The target is a GST C-terminal domain-containing protein from Cyanophyceae.

Target sequence: MTQDIDLATKRAYTVLKILDDRLSEKPWLAGDNLTIADIACFPYIGLTLEGKITIDSYPNVIAWLERIKQLPGYLSMPGL

Starting nanobody (VHH) sequence: EVQLVESGGGLVQAGGSLRLSCVASGITVSTSILAWYRQPPGNERDWVATIYGDRTSYADSVKGRFTVSRDNAKNTLYLQMNSLEPEDTATYYCWDPNNLIWGQGTLVTVSS

Folding the sequences together gives this model.
């Protein structure tokens, strides 16, 4: 249990670092435009934050999350 | 056009203080996500601090010594740096992650 949680935490910060680096160059995960990559990835970041993973050192991920939250109908966005 | 212009860098002795400014145009500092980074000579840029809404966050290496604030009337972001150490020597940059814009940087040199 504890070892599995520690591994999941390490994987989460590895993913966050990768995302932050990518978002330092482009506003969306696949480039200049919102795509299914952003939609597919967003719920996993939300779950990570519920697991008490901090994103304080990843300002580009923070900005990306705010961009998604400001989209019209973000709670139902794929059907729009 | 979004622009960020840093100033306030200089030479200071260890234990001293400096306040850096980042004057913004094309964005509203009070509602933006903005960050400070620094690049020590010969190294990569390292995250220093972020301000977003009422939240501020700091790298462990600067907690308790550096404070981010802003002046909305001047549309300016500040970094107050106290108890400076030689390891704080770097070019300091203001960063806008929404527009992907860096400032030109301001050099801080801390002598022992």
């Amino acid at each position: 249990m504890t070892q599995d949680i520690d591994l999941a935490t390490k994987r989460a910060y590895t993913v966050l670092k990768i995302l932050d680096d990518r978002l330092s160059e482009k506003p969306w995960l696949a480039g200049d435009n919102l795509t299914i990559a952003d939609i597919a990835c967003f719920p996993y970041i939300g779950l990570t934050l519920e697991g008490k993973i901090t994103i304080d050192s990843y300002p580009n991920v923070i900005a990306w999350l705010e961009r998604i939250k400001q989209l019209p109908g973000y709670l139902s966005m794929p059907g729009l | 056009e979004v622009q960020l212009v840093e100033s306030g860098g200089g030479l200071v002795q260890a234990g001293g203080s400096l306040r850096l400014s980042c004057v913004a145009s094309g964005i509203t500092v009070s509602t933006s996500i903005l960050a400070w980074y620094r690049q020590p000579p010969g190294n990569e840029r390292d995250w220093v601090a972020t301000i977003y809404g009422d939240r501020t966050s700091y790298a462990d290496s600067v907690k308790g010594r550096f404070t981010v604030s802003r002046d909305n009337a001047k549309n300016t972001l500040y970094l107050q740096m106290n108890s400076l150490e030689p390891e704080d020597t770097a070019t300091y940059y203001c960063w806008d992650p929404n527009n992907l814009i860096w400032g030109q940087g301001t050099l801080v040199t801390v002598s022992s």

Nothing here has been measured: all structures and outcomes are computed predictions.

## Step 1: L100I

With L100I, the complex is predicted to be looser than with the starting design, which is the first reference (the best design so far). In the binder's CDR3, L100 rests against target S24 and K26. The variant cannot be placed reliably on the target, so no contacts explain the loss. L100 stays.

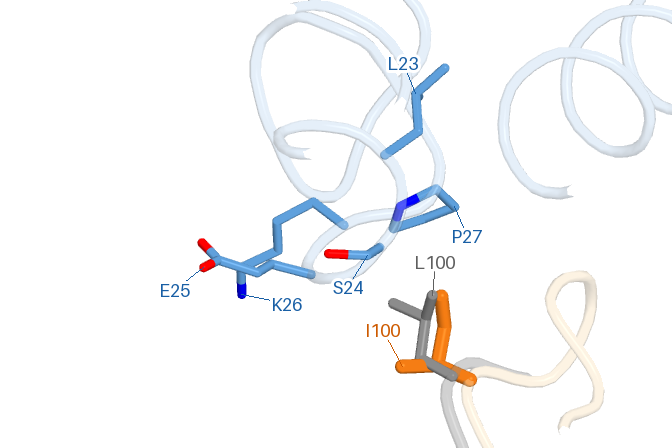
L100I beside target L23 to P27, with the old side chain in gray, the new one in orange and target residues in blue. In every panel, a dashed line is a polar contact in that particular model; the text counts only contacts that most of the models share.

## Step 2: A35M

A35M gives a much worse predicted binder. A35, in CDR1, sits against target P59, and the methionine variant has no dependable bound position. A plausible inference is that there is room here only for a small side chain. The reference is unchanged.

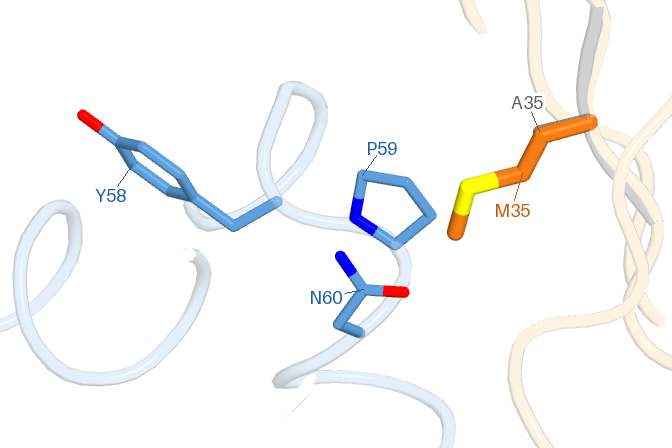
A35M, overlaid on the reference pose, near target Y58, P59 and N60.

## Step 3: W95R/N98Y

For W95R/N98Y, modelled binding is stronger than that of the reference. Both replacements are in CDR3. W95 lies against target S24 and N60 and hydrogen-bonds to N60; arginine keeps that bond and trades the packing for another, to the S24 backbone. Binder N98 offers only a hydrogen bond to target R67, whereas Y98 spreads over A63, E66 and R67 and bonds to R67 through its backbone.

A flat ring may suit this helix face, but neither replacement can be credited alone. The double variant becomes the reference.

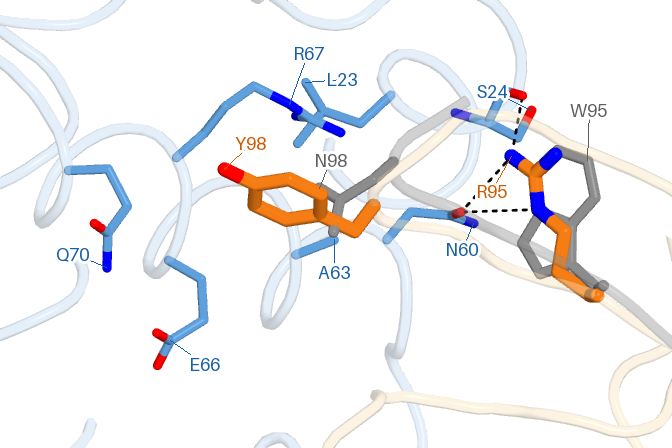
W95R/N98Y among target S24, N60, A63, E66 and R67.

## Step 4: S57Q

S57Q is expected to make the binder neither tighter nor looser. Binder S57, in CDR2, touches target D56 and hydrogen-bonds to its backbone. Glutamine keeps the contact without the bond, which suggests that the bond contributes little. The replacement is not carried forward.

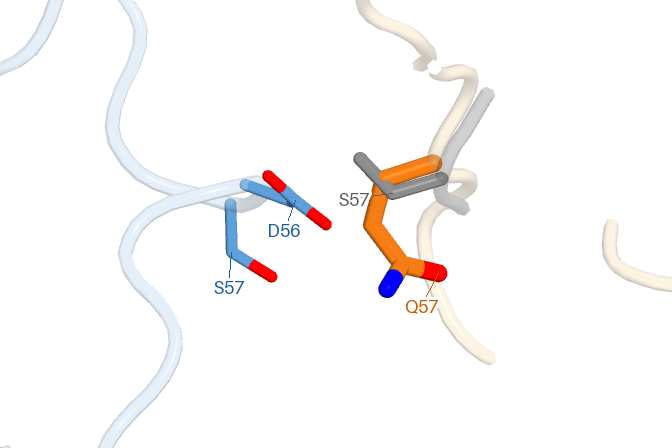
Binder S57Q opposite target D56 and S57.

## Step 5: L100K

Set against the reference, L100K is predicted to bind far worse. Binder L100 now leans on target loop residues K26 and P27. Lysine also reaches E25 and hydrogen-bonds to the backbone of L23, S24 and K26. However, its positive charge lands near target R67, and binder R95 loses its bond to N60. These costs may outweigh the added bonds, and L100 stays.

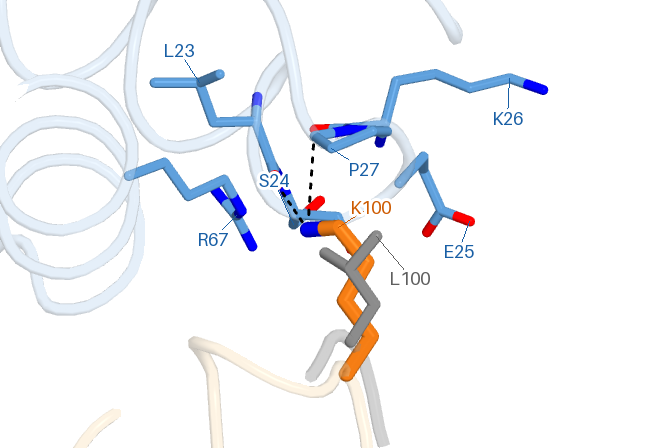
L100K with target L23 to P27 and R67.

## Step 6: R95Q

With R95Q, the target is expected to be held more weakly. Glutamine preserves the hydrogen bond to target N60 but not the one to the S24 backbone, and binder P97 comes away from target A63. The N60 bond alone appears insufficient at this position. R95 is retained.

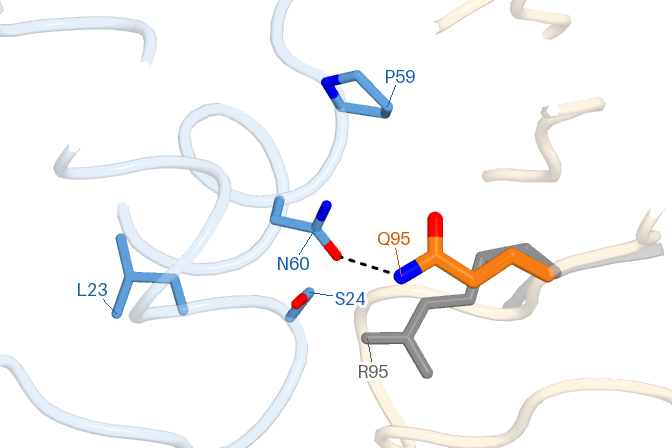
R95Q near target L23, S24, P59 and N60.

## Step 7: S57A/Y98N

The modelled complex bearing S57A/Y98N is looser than the reference. Alanine still touches target D56 but drops the bond to its backbone. Asparagine keeps its own backbone bond to target R67 while giving up the ring's coverage of A63, E66 and R67. Since the D56 bond proves dispensable in step 4, the missing ring is the likelier cause, though it is not isolated. Neither replacement is kept.

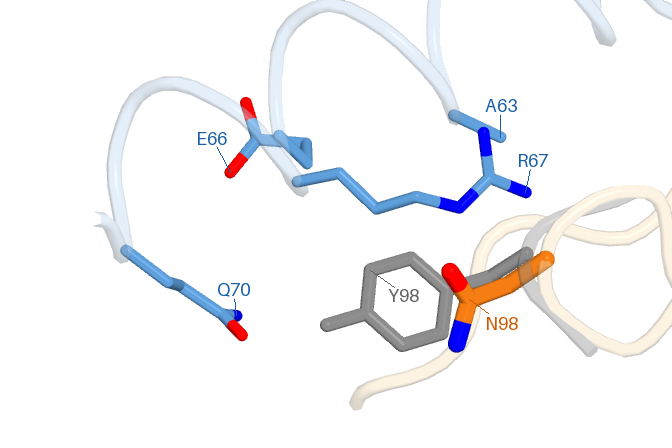
Y98N facing target A63, E66, R67 and Q70.

## Step 8: R95Y

R95Y is predicted to be a neutral change. Tyrosine loses the bond to the target S24 backbone, but it both hydrogen-bonds to N60 and presses against it, and binder L100 gains contact with S24. This added packing, which glutamine lacks in step 6, may make up the difference. The reference keeps R95.

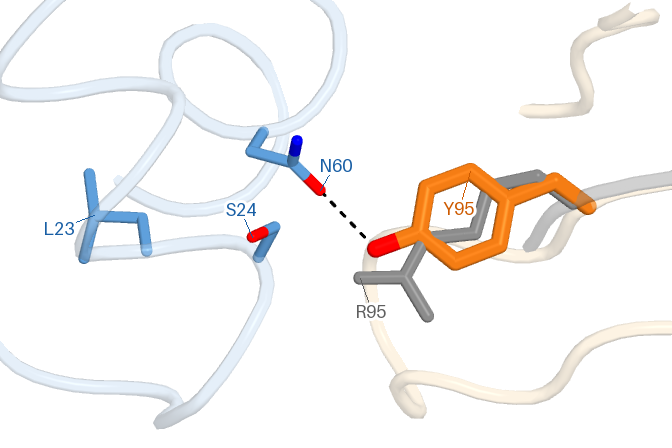
R95Y beside target L23, S24 and N60.

## Step 9: Y52R/Y98N

For Y52R/Y98N, computed binding is much weaker than that of the reference. Y52, in CDR2, contacts target I62 and E66 and hydrogen-bonds to E66; arginine stays on I62 and forms a salt bridge with E66. Binder N98 only grazes target A63 and R67, and binder I33 loses A63.

Elsewhere, binder S57 gains a hydrogen bond to D56 and binder R95 settles against S24. The new contacts apparently cannot offset poorer coverage of the helix, although the two replacements' shares are unknown. Both are dropped.

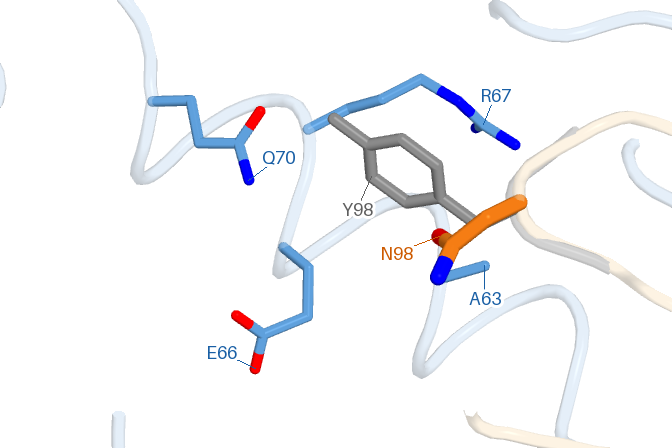
Y98N shown with target A63, E66, R67 and Q70.

## Step 10: L100H

L100H is expected to make a looser binder. Histidine retains leucine's contacts with target K26 and P27 and adds E25, while binder I33 picks up P59. These gains do not explain the result; leucine's shape and nonpolar character may simply fit this loop better. The reference stands.

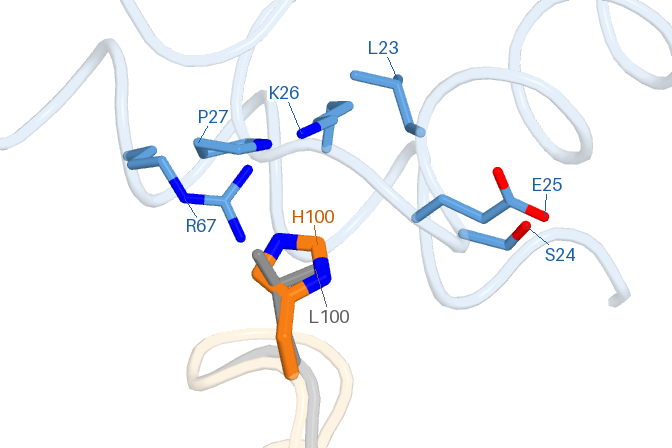
L100H alongside target L23 to P27 and R67.

## Step 11: Y98F

Compared with the reference, Y98F has about equivalent predicted binding. Phenylalanine covers target A63, E66 and R67, keeps the backbone bond to R67 and also meets Q70. Binder I33 exchanges A63 for P59. The ring, rather than the hydroxyl, seems to be what counts. Y98 stays.

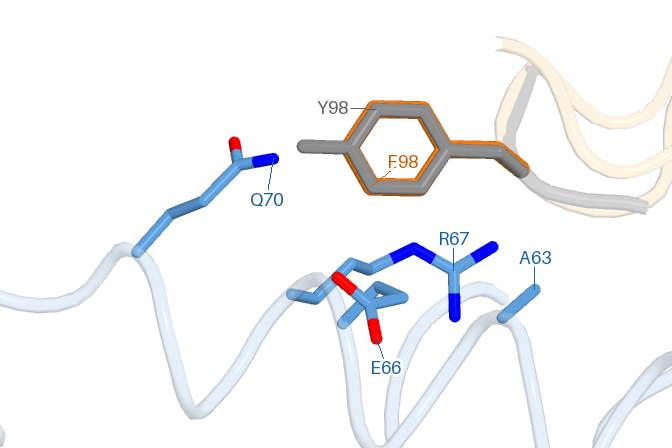
Y98F against target A63, E66, R67 and Q70.

## Step 12: Y52M

With Y52M, the target is expected to be held about as tightly. Methionine keeps the contact with target I62 but loses both the packing and the hydrogen bond at E66, and binder I33 slips off A63. This suggests that nonpolar contact with I62 matters more here than pairing with E66. The reference keeps Y52.

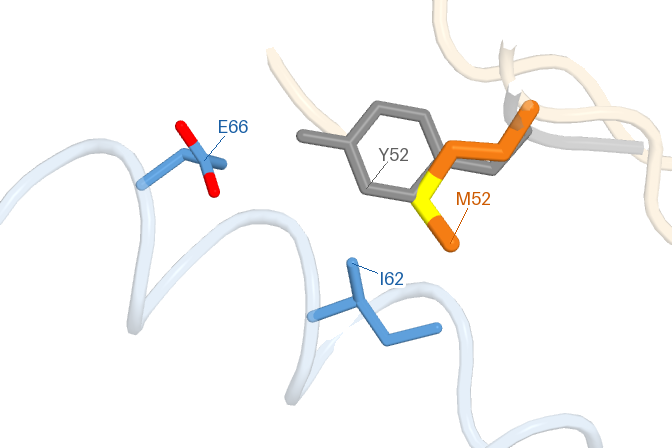
Y52M next to target I62 and E66.

## Step 13: R55H/L100Y

The complex bearing R55H/L100Y is predicted to be looser than the reference. R55, in CDR2, forms a salt bridge with target D56, whereas histidine finds no lasting partner. Y100 spreads across target S24 to P27 and R67, with hydrogen bonds to R67 and the L23 and K26 backbone.

Meanwhile, binder Y52 loses its packing against E66 and, as with L100K, R95 loses its bond to N60. The lost salt bridge, the bulkier residue at 100, or both could be responsible. Neither replacement is kept.

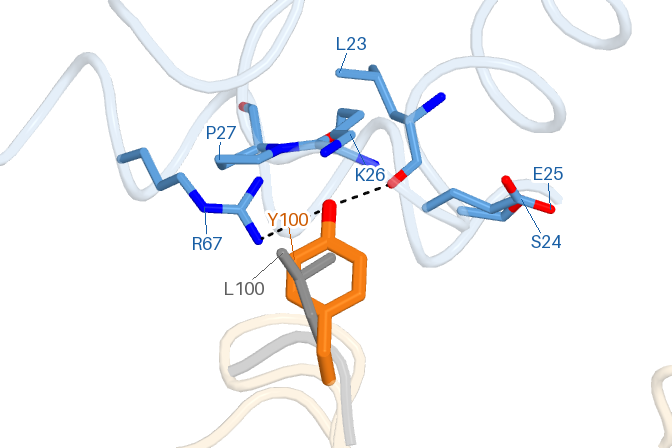
L100Y with target L23 to P27 and R67.

## Step 14: S57G

S57G gives a better predicted binder. Glycine only brushes target D56, without serine's bond to that backbone, and binder Y52 lets go of E66 altogether. These losses do not account for the gain. One possibility is that glycine's small size or backbone freedom lets CDR2 settle more comfortably. S57G joins W95R/N98Y in the new reference.

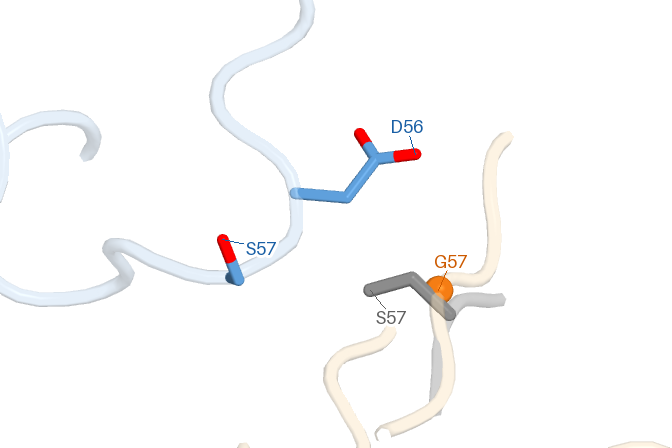
Binder S57G opposite target D56 and S57.

## Step 15: R95Y/Y98Q

For R95Y/Y98Q, modelled binding is far weaker than that of the reference. The binder shifts on the target, and neither new residue holds a stable contact. The links from these positions to target S24, N60, A63, E66 and R67 disappear, and binder L100 leaves P27. R95Y alone is neutral in step 8, before S57G, so Y98Q or the combination is the more probable cause. The reference stands.

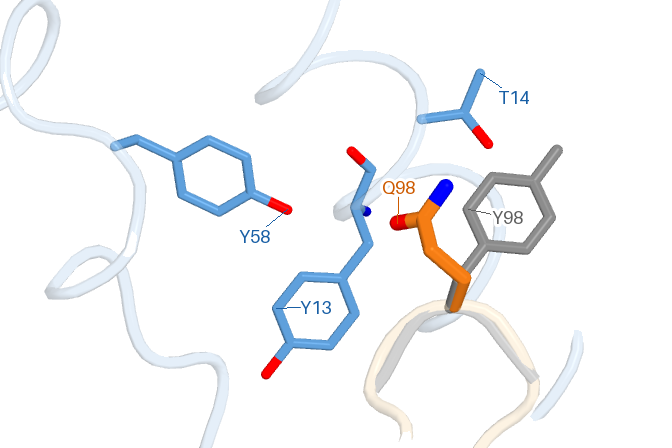
Y98Q, with the previous binder overlaid on the new pose, and target Y13, T14 and Y58.

## Step 16: Y98D

Y98D is predicted to loosen binding. Aspartate keeps the backbone bond to target R67 and adds a salt bridge with it, but no longer covers A63, E66 and R67. As a single replacement, it is the clearest sign that this surface prefers aromatic packing to charge pairing. Y98 is retained.

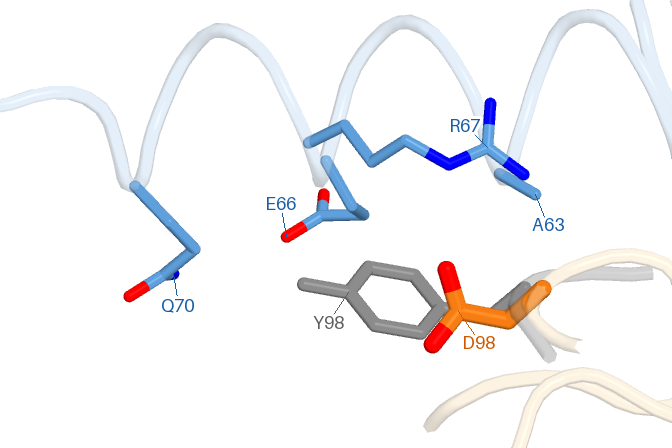
Y98D facing target A63, E66, R67 and Q70.

## Step 17: D54G

Against the reference, D54G is computed to bind about equally well. Neither aspartate nor glycine at this CDR2 position consistently touches the target, which probably explains the lack of effect. The replacement is not adopted.

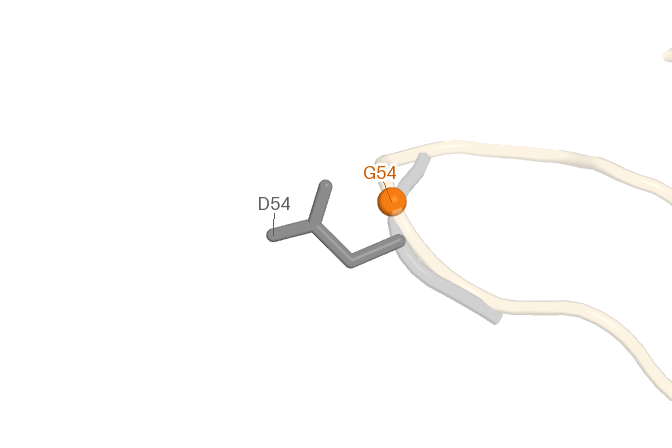
D54G, with no target residue near enough to be drawn.

## The final design

The best design overall carries S57G/W95R/N98Y. It is predicted to bind far better than the starting design, with moderate confidence in the modelled interface.

Final sequence: EVQLVESGGGLVQAGGSLRLSCVASGITVSTSILAWYRQPPGNERDWVATIYGDRTGYADSVKGRFTVSRDNAKNTLYLQMNSLEPEDTATYYCRDPYNLIWGQGTLVTVSS

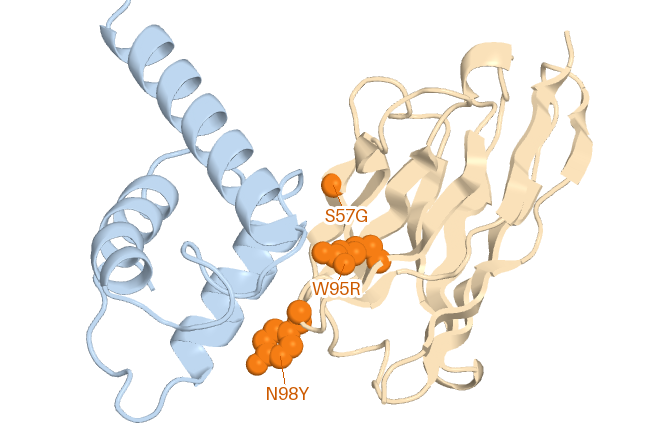
The final complex, with the target in pale blue, the binder in pale orange and the side chains changed from the start as orange spheres.

## What this target wants

The predictions favor broad packing over the target helix from P59 to R67. Binder A35, Y37 and W47 surround P59, I33 covers I62, A63 and E66, and P97 meets P59, N60 and A63. Position 98 does best with an aromatic ring, tyrosine or phenylalanine, while position 52 can reach I62 with tyrosine or methionine. Position 95 appears to need a hydrogen bond to target N60 plus something more: arginine's bond to the S24 backbone or tyrosine's packing.

At the flanking target loops, the predictions favor leucine at binder position 100, against E25 to P27, and glycine at binder position 57, near D56. Binder T50, Y52 and R55 supply polar contacts to D56, though the value of these contacts is not tested separately.

They argue against bulk at 35, against isoleucine, histidine and especially lysine at 100, and against exchanging the ring at 98 for a smaller polar or charged side chain. Extra hydrogen bonds or salt bridges do not by themselves bring better predicted binding.